A helical tryptophan sits among the hydrophobic residues of the site considered here, on a glyoxalase-like domain-containing protein from Virgisporangium. The binder is a nanobody, numbered sequentially along its chain. All structures and binding effects are computed from a model of the interface, not measured.

Target sequence: MDEIGEWVVIAEARRPSDARSDALNWFTEAGFTLNPQPGRAGFGVEGVDDEQIRVDALFNGTWWRVSLRRDAMP

Starting nanobody: QVQLQESGGGLVQPGGSLRLSCAASGSILDILFAGWYRQTPGNQRELVATIASSGVTNYADSLKGRFTISRENAENTVYLQMNSLKPEDTAIYYCKYSILRPSNRLTDYWGQGTQVTVSS

A model of the two together, with the target as the first chain:
């Protein structure tokens, strides 16, 4: 049984807008459909719960990370 | 270090078939995604197909039905079967592997490309 709740970093950037853009591109290339209603991360993904996407501000907001919970990986 | 080697490109007549291969070698290989992209001069690289470690595939809409992506888990190799080739399919084809590193980060690795030319 794989580790439940393990987080995979799919995008990182200095600016939150860049991290979000990179994450959106990642979801699209992986075959997901973006949800028009935004979640906590400022975007939603069909078939992915809001709790399965995490956005972290690191180093006092100078680095941003988007992670996907392993159980949402296709 | 991870190294990718594409093979299988070449010259083929319209209606023909080619099978591209992309073999990964190197240290720790936890491959979560593999994919094929193509590029013509003066244009951005475009998605052709991806395959997840689960086997889930995604294809560019215009290519659905003619191209098939598959993987050989035991050999860390992904394939692109291209059937009913058209002159419009002429491009450099690149493979990409998205590999999960021990830090739980996905890192993309790209091949150097293989030329596919479809011409009578």
């Amino acid at each position: 049984m794989d580790e439940i709740g393990e987080w995979v970093v799919i995008a990182e950037a200095r600016r939150p807008s860049d991290a979000r853009s990179d994450a959106l591109n990642w979801f699209t290339e992986a075959g997901f459909t973006l949800n028009p209603q935004p979640g906590r991360a400022g975007f939603g993904v069909e078939g992915v719960d809001d709790e399965q996407i995490r956005v972290d501000a690191l180093f006092n907001g100078t680095w941003w990370r988007v992670s996907l919970r392993r159980d949402a990986m296709p | 270090q991870v190294q990718l080697q594409e093979s299988g490109g070449g010259l083929v007549q319209p209606g023909g078939s080619l099978r591209l291969s992309c073999a990964a070698s190197g240290s720790i290989l936890d491959i979560l995604f593999a994919g094929w992209y193509r590029q013509t001069p003066g244009n951005q690289r475009e998605l052709v197909a991806t395959i997840a470690s689960s086997g889930v595939t995604n294809y560019a809409d215009s290519l659905k039905g003619r191209f098939t992506i598959s993987r050989e888990n035991a050999e860390n190799t992904v394939y692109l079967q291209m059937n009913s080739l058209k002159p419009e399919d002429t491009a450099i084809y690149y493979c990409k592997y998205s590999i999960l590193r021990p830090s739980n980060r996905l890192t993309d690795y790209w091949g150097q490309g293989t030329q596919v030319t479809v011409s009578s």

That tryptophan, target Trp26, meets binder Phe33 of CDR1 and Leu106 of CDR3. On the same helix, target Glu29 accepts a hydrogen bond from binder Tyr37 and forms a salt bridge with binder Lys96. CDR3 pairs its backbone with the target strand at Val9, while CDR2 reaches the target's last residue, Pro74. Each variant changes the nanobody and is compared with the reference, the best design so far.

## Variant 1

The variant p.Leu32Tyr/p.Leu106Ser ranks worse than the starting design. In the reference, binder Leu32 grazes the target, whereas Leu106 rests against target Val8 and Trp26. A small, polar serine would probably leave that patch poorly covered, but no reliable pose emerges and the two effects cannot be separated.

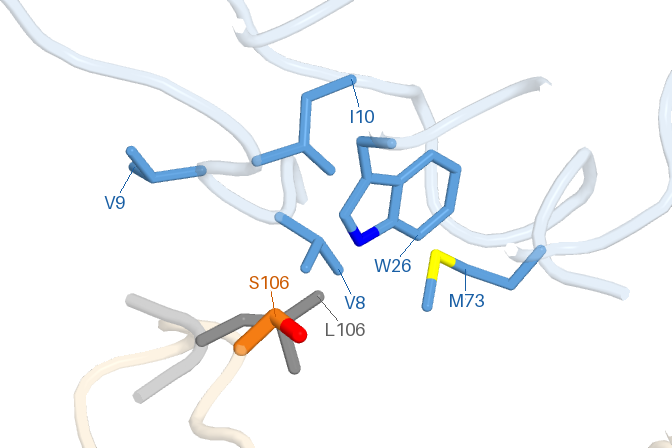
The change p.Leu106Ser is shown with the old side chain in gray, the new one in orange, and target residues including Val8, Ile10 and Trp26 in blue. In every panel, a dashed line is a polar contact in that particular model; the text goes by what most predictions agree on, which may be fewer bonds.

## Variant 2

With p.Ser54Arg/p.Arg105Tyr, predicted binding is about the same, and the reference stays. Binder Arg54, like the serine, hydrogen-bonds to the backbone of target Pro74. Binder Tyr105 replaces a salt bridge to target Glu12 and a like-charge approach to target Arg65 with hydrogen bonds to both, so the lost attraction and relieved repulsion may cancel.

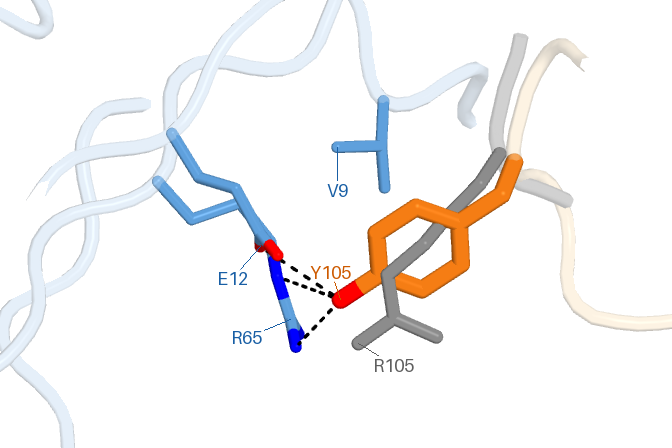
The change p.Arg105Tyr is shown with target Val9, Glu12 and Arg65.

## Variant 3

The combination p.Asn58Ala/p.Lys96Ile/p.Leu100Phe is expected to be a weaker binder. In the reference, binder Asn58 touches target Gly31 and binder Leu100 touches target Val8. Isoleucine cannot keep the Lys96 salt bridge to target Glu29, a plausible cost, although the variant's placement is too uncertain to say.

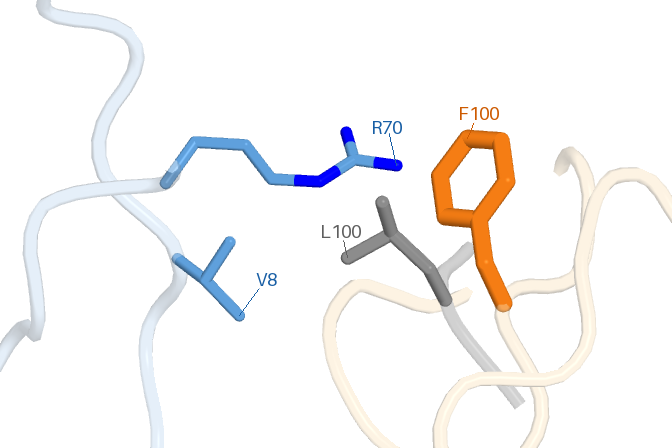
The change p.Leu100Phe is overlaid on the reference pose beside target Val8 and Arg70.

## Variant 4

Introducing p.Ile28Asn/p.Ser54Thr/p.Val56Ile/p.Arg105Tyr gives a design that ranks worse. Binder Ile28 and Val56 have no stable target contacts to lose, and Tyr105 also occurs in the neutral variant 2. Branching at position 54 might disturb the hydrogen bond to target Pro74, but without a dependable pose the cause remains open.

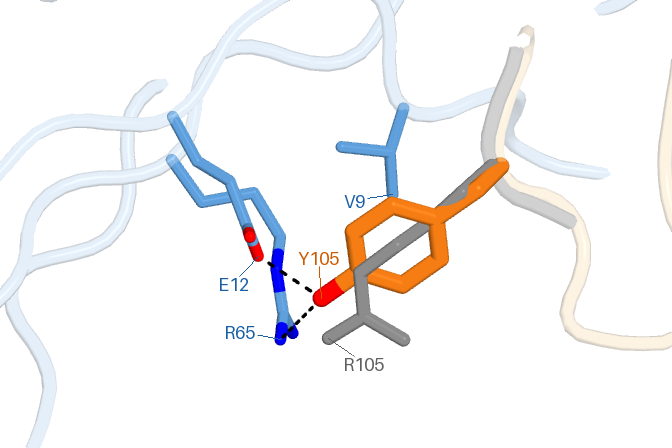
Target Val9, Glu12 and Arg65 are drawn around p.Arg105Tyr.

## Variant 5

The pair p.Val56Lys/p.Asn104Gln ranks about level with the reference and is not kept. Binder Lys56 only brushes the target. Binder residue 104 moves its packing from target Glu6 to Ile4 and Gly5 while retaining its backbone hydrogen bond to Val9, which suggests an even exchange.

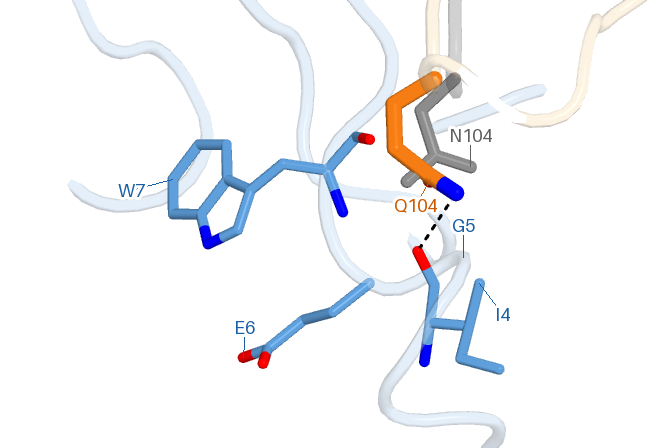
The change p.Asn104Gln appears beside target Ile4, Gly5, Glu6 and Trp7.

## Variant 6

A nanobody carrying p.Phe33Tyr/p.Ser54Gly/p.Asn58Tyr/p.Leu106Thr is predicted to bind worse. Its new contacts are uncertain, but binder Phe33 and Leu106 both give way to hydroxyl-bearing residues. These may be poor partners for the nonpolar surface around target Trp26.

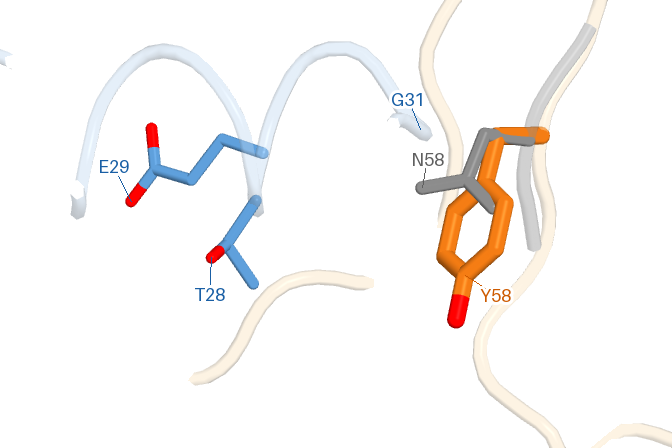
The change p.Asn58Tyr is superimposed on the reference pose near target Thr28, Glu29 and Gly31.

## Variant 7

The set p.Leu32Tyr/p.Phe33Leu/p.Asn58Tyr/p.Leu106Phe ranks worse. The binder's phenylalanine and leucine against target Trp26 trade places, so shape may matter as well as hydrophobicity. However, the pose is unresolved, and both new tyrosines also occur in earlier variants that rank worse.

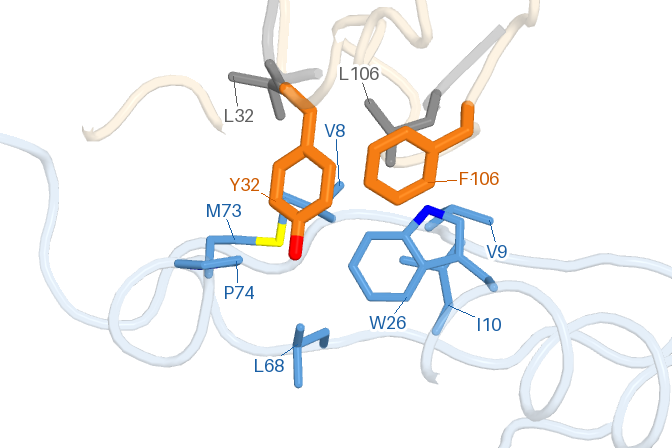
The changes p.Leu106Phe/p.Leu32Tyr are overlaid on the reference pose with target residues including Val8, Trp26 and Met73.

## Variant 8

On its own, p.Ser54Asn is expected to make a weaker binder. Binder Ser54 hydrogen-bonds to the backbone of target Pro74, and the longer amide may fit less well in this version of the loop. No trustworthy pose is available to confirm this.

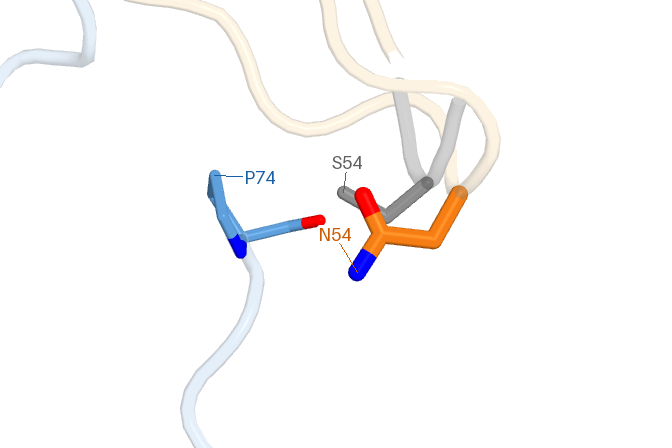
The change p.Ser54Asn is shown beside target Pro74.

## Variant 9

The combination p.Leu32Gln/p.Ala52Phe/p.Ser54Asn/p.Val56Pro ranks better and becomes the reference. Binder Gln32 packs against target Met73, which leucine only grazed. Binder Phe52 reaches target Phe32 as well as Pro74, and that proline also meets binder Pro56 and hydrogen-bonds to binder Asn54. Nearby, the hydrogen bonds from binder Tyr37 and Thr50 move to the backbones of target Glu29 and Ala30, respectively.

Added packing plausibly explains the gain. Because Asn54 is unfavorable alone, the accompanying changes appear to accommodate or outweigh it.

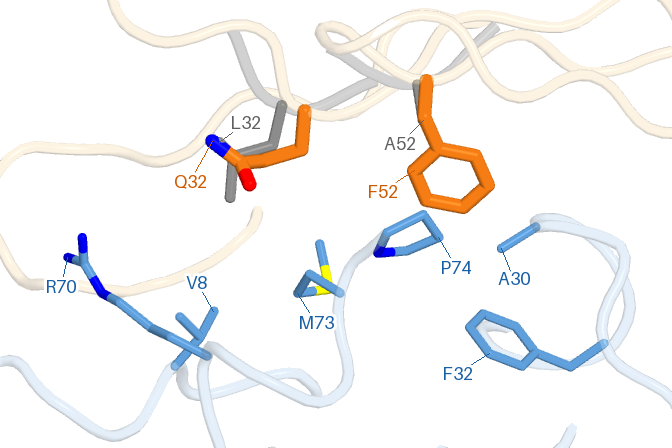
The changes p.Ala52Phe/p.Leu32Gln are shown with target residues including Ala30, Phe32, Met73 and Pro74.

## Variant 10

Against this new reference, p.Phe33Met/p.Thr50Ile/p.Ser98His/p.Leu106Thr ranks far worse. Three binder partners of target Trp26 change together: Phe33, Leu106 and the hydrogen-bonding Ser98. Isoleucine also lacks the Thr50 hydroxyl that can bond to target Ala30. Any of these could contribute, as the new arrangement cannot be modelled reliably.

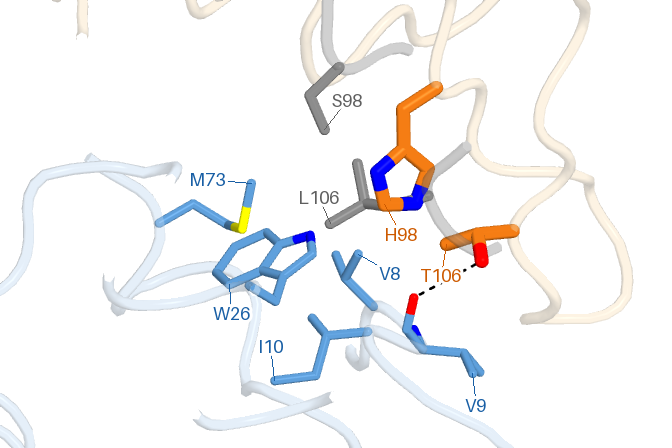
The changes p.Leu106Thr/p.Ser98His appear with target residues including Val8, Ile10 and Trp26.

## Variant 11

With p.Phe33Ser/p.Ser98Gly/p.Leu100Val, the nanobody is expected to be a much weaker binder. All three side chains shrink, probably withdrawing contact from target Trp26, Glu29 and Ala30 on the helix and Val8 on the strand. This reading rests on the reference, since the variant has no well-defined pose.

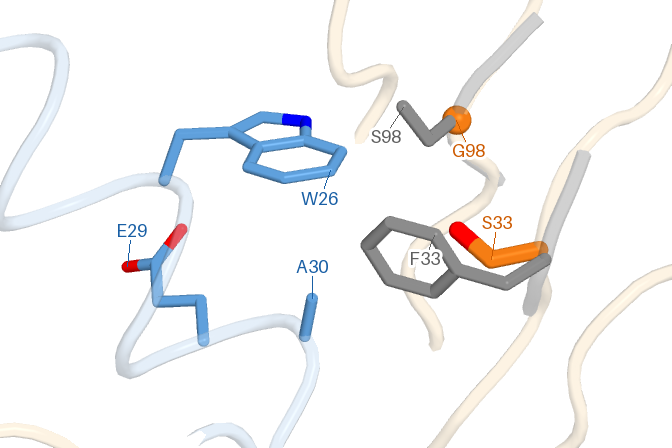
The changes p.Phe33Ser/p.Ser98Gly are placed on the reference pose beside target Trp26, Glu29 and Ala30.

## Variant 12

The variant p.Phe33Asn/p.Thr50Phe/p.Asn104Tyr/p.Leu106Tyr is predicted to bind far worse. It removes the binder's ring from the target helix and adds three rings elsewhere, two replacing residues that hydrogen-bond to target Ala30 and Arg70. Lost packing and crowding are both plausible, though the new contacts are undetermined.

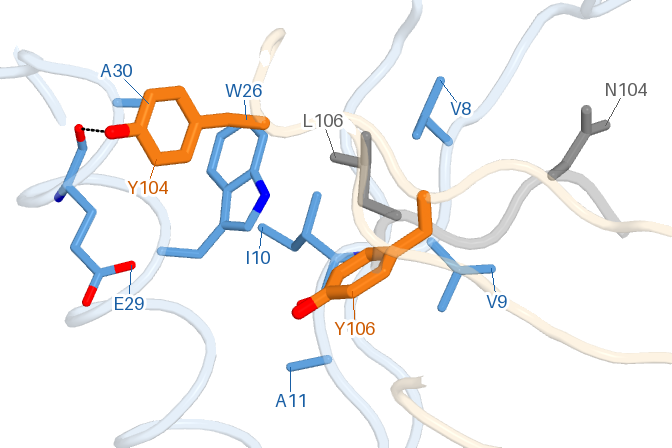
The changes p.Leu106Tyr/p.Asn104Tyr are drawn with target residues including Val8, Val9, Ile10 and Trp26.

## Variant 13

Combining p.Phe33Val/p.Thr50Ile/p.Asn58Leu yields a design that ranks far worse. No pose is well supported, but binder Asn58 has little contact to lose. The likelier costs are reduced coverage of target Trp26 by binder Val33 and loss of the Thr50 hydrogen bond to target Ala30.

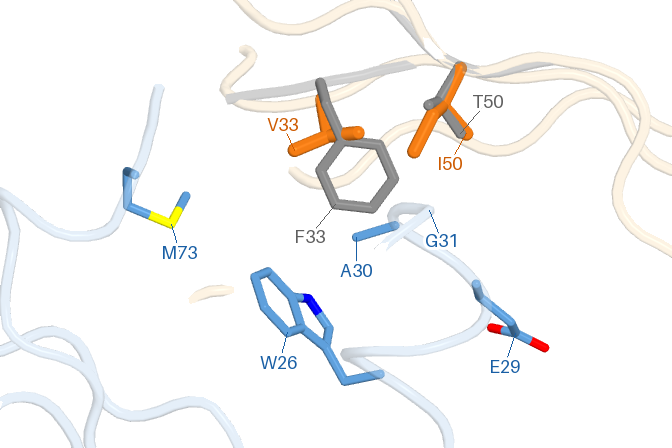
The changes p.Phe33Val/p.Thr50Ile are overlaid on the reference pose near target residues including Trp26, Glu29 and Ala30.

## Variant 14

The reversion p.Pro56Val is predicted to bind better and is carried forward. Both residues lie against target Pro74, while binder Asn54 now packs there instead of hydrogen-bonding. These contacts do not explain the gain, though release from proline's backbone constraint may let CDR2 settle more comfortably.

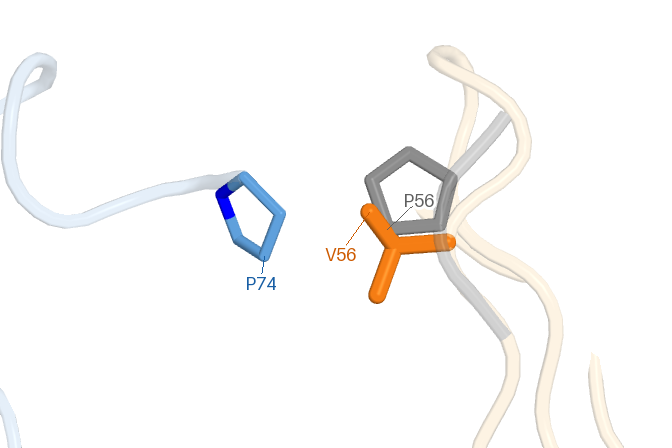
Target Pro74 is drawn next to p.Pro56Val.

## Variant 15

The set p.Asn54Phe/p.Leu100Tyr/p.Asp108Tyr is expected to be a far weaker binder. In the reference, these positions lie by target Pro74, Val8 and Glu29, respectively. One or more of the rings may be too bulky, outweighing any relief from removing an acid near Glu29, but their placement is uncertain.

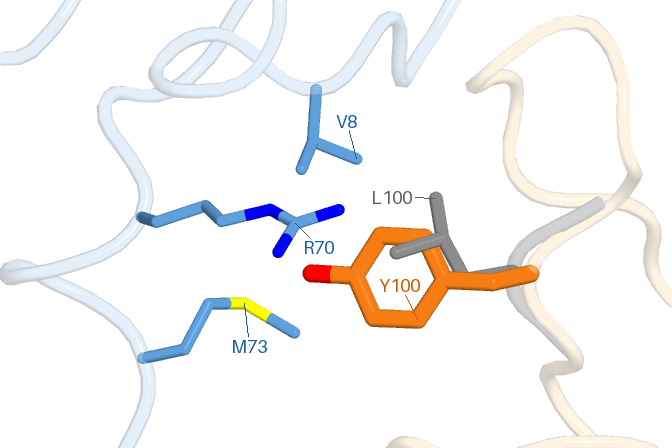
The change p.Leu100Tyr is superimposed on the reference pose with target Val8, Arg70 and Met73.

## Variant 16

With p.Asp30Asn/p.Ser53Lys/p.Asp108Ser, the design ranks better and becomes the reference. Binder Asp108 lies near the like-charged target Glu29, whereas the neutral serine just skims target Trp26. Binder positions 30 and 53 make no persistent contact before or after. Relieved repulsion is a likely explanation, although all three changes make the nanobody more positive and none is tested alone.

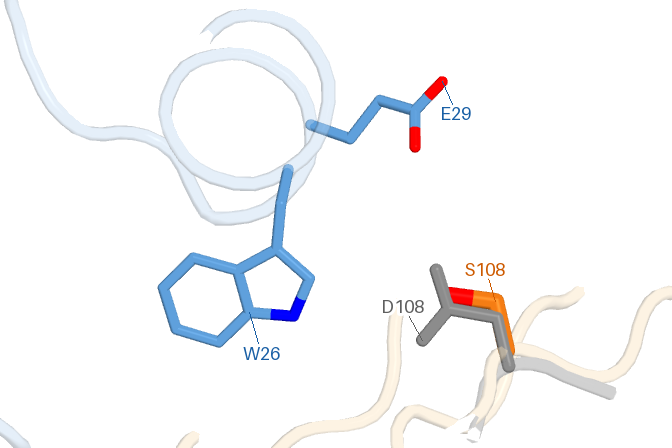
The change p.Asp108Ser is shown with target Trp26 and Glu29.

## Variant 17

The pair p.Gln32Ile/p.Phe52Ala is expected to be a stronger binder and is kept. Binder Ile32 reaches target Ala30, Met73 and Pro74, where glutamine met only Met73. Binder Ala52 retains target Ala30 but gives up target Phe32 and Pro74. The pose shifts, bringing hydrogen bonds from binder Tyr37 to the target Glu29 side chain and from binder Lys53 to the Pro74 backbone. Isoleucine plausibly suits this nonpolar patch, and the smaller alanine may allow the movement.

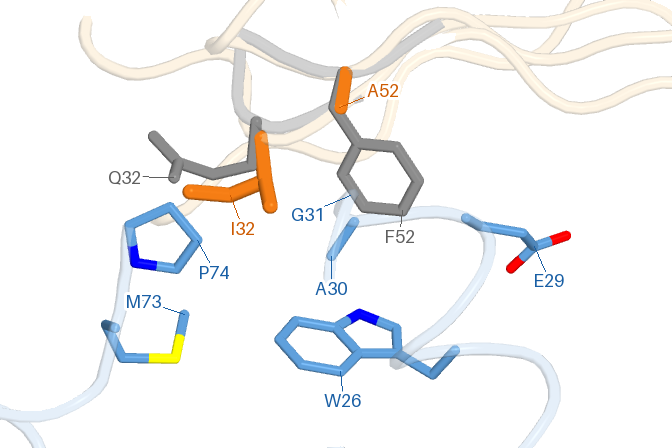
The changes p.Phe52Ala/p.Gln32Ile are shown, with the old binder overlaid on the new pose, near target residues including Ala30, Met73 and Pro74.

## The resulting design

Variant 17 is the best design overall, ranking far better than the start and having a confidently predicted interface. Its net changes are p.Asp30Asn/p.Leu32Ile/p.Ser53Lys/p.Ser54Asn/p.Asp108Ser, since positions 52 and 56 return to their original residues.

Final nanobody: QVQLQESGGGLVQPGGSLRLSCAASGSILNIIFAGWYRQTPGNQRELVATIAKNGVTNYADSLKGRFTISRENAENTVYLQMNSLKPEDTAIYYCKYSILRPSNRLTSYWGQGTQVTVSS

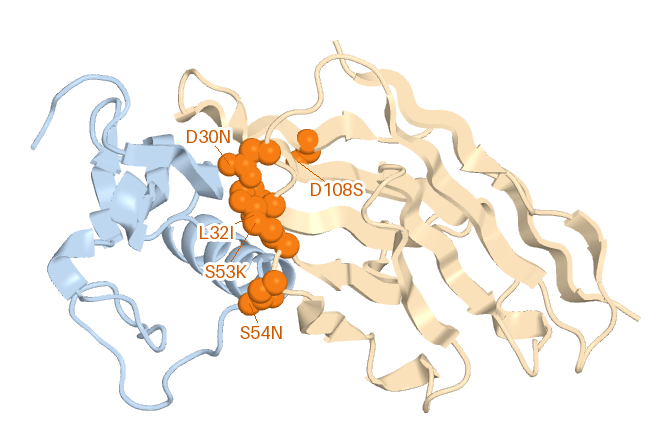
The whole final complex is shown with the target in pale blue, the binder in pale orange, and side chains that differ from the start as orange spheres.

The predictions favor closely fitted hydrophobic side chains at the center of the site. Binder Phe33 and Leu106 cover target Trp26, binder Leu100 meets target Val8 and Met73, and binder Ile32 spans target Ala30, Met73 and Pro74. Alongside them, compact residues at binder positions 50, 52 and 56 follow the target from Glu29 to Gly31. Hydrogen-bonding groups complete the interface, with binder Tyr37 at target Glu29, binder Lys53 at target Pro74, and binder Asn104 at target Gly5 and Arg70.

Every variant that replaces binder Phe33, Thr50, Leu100 or Leu106 ranks worse, although always in combination with other changes. The predictions therefore favor preserving these residues and placing a small, neutral side chain at position 108, while avoiding negative charge near target Glu29, polar replacements in the hydrophobic center, and added aromatic bulk at binder positions 100 and 106.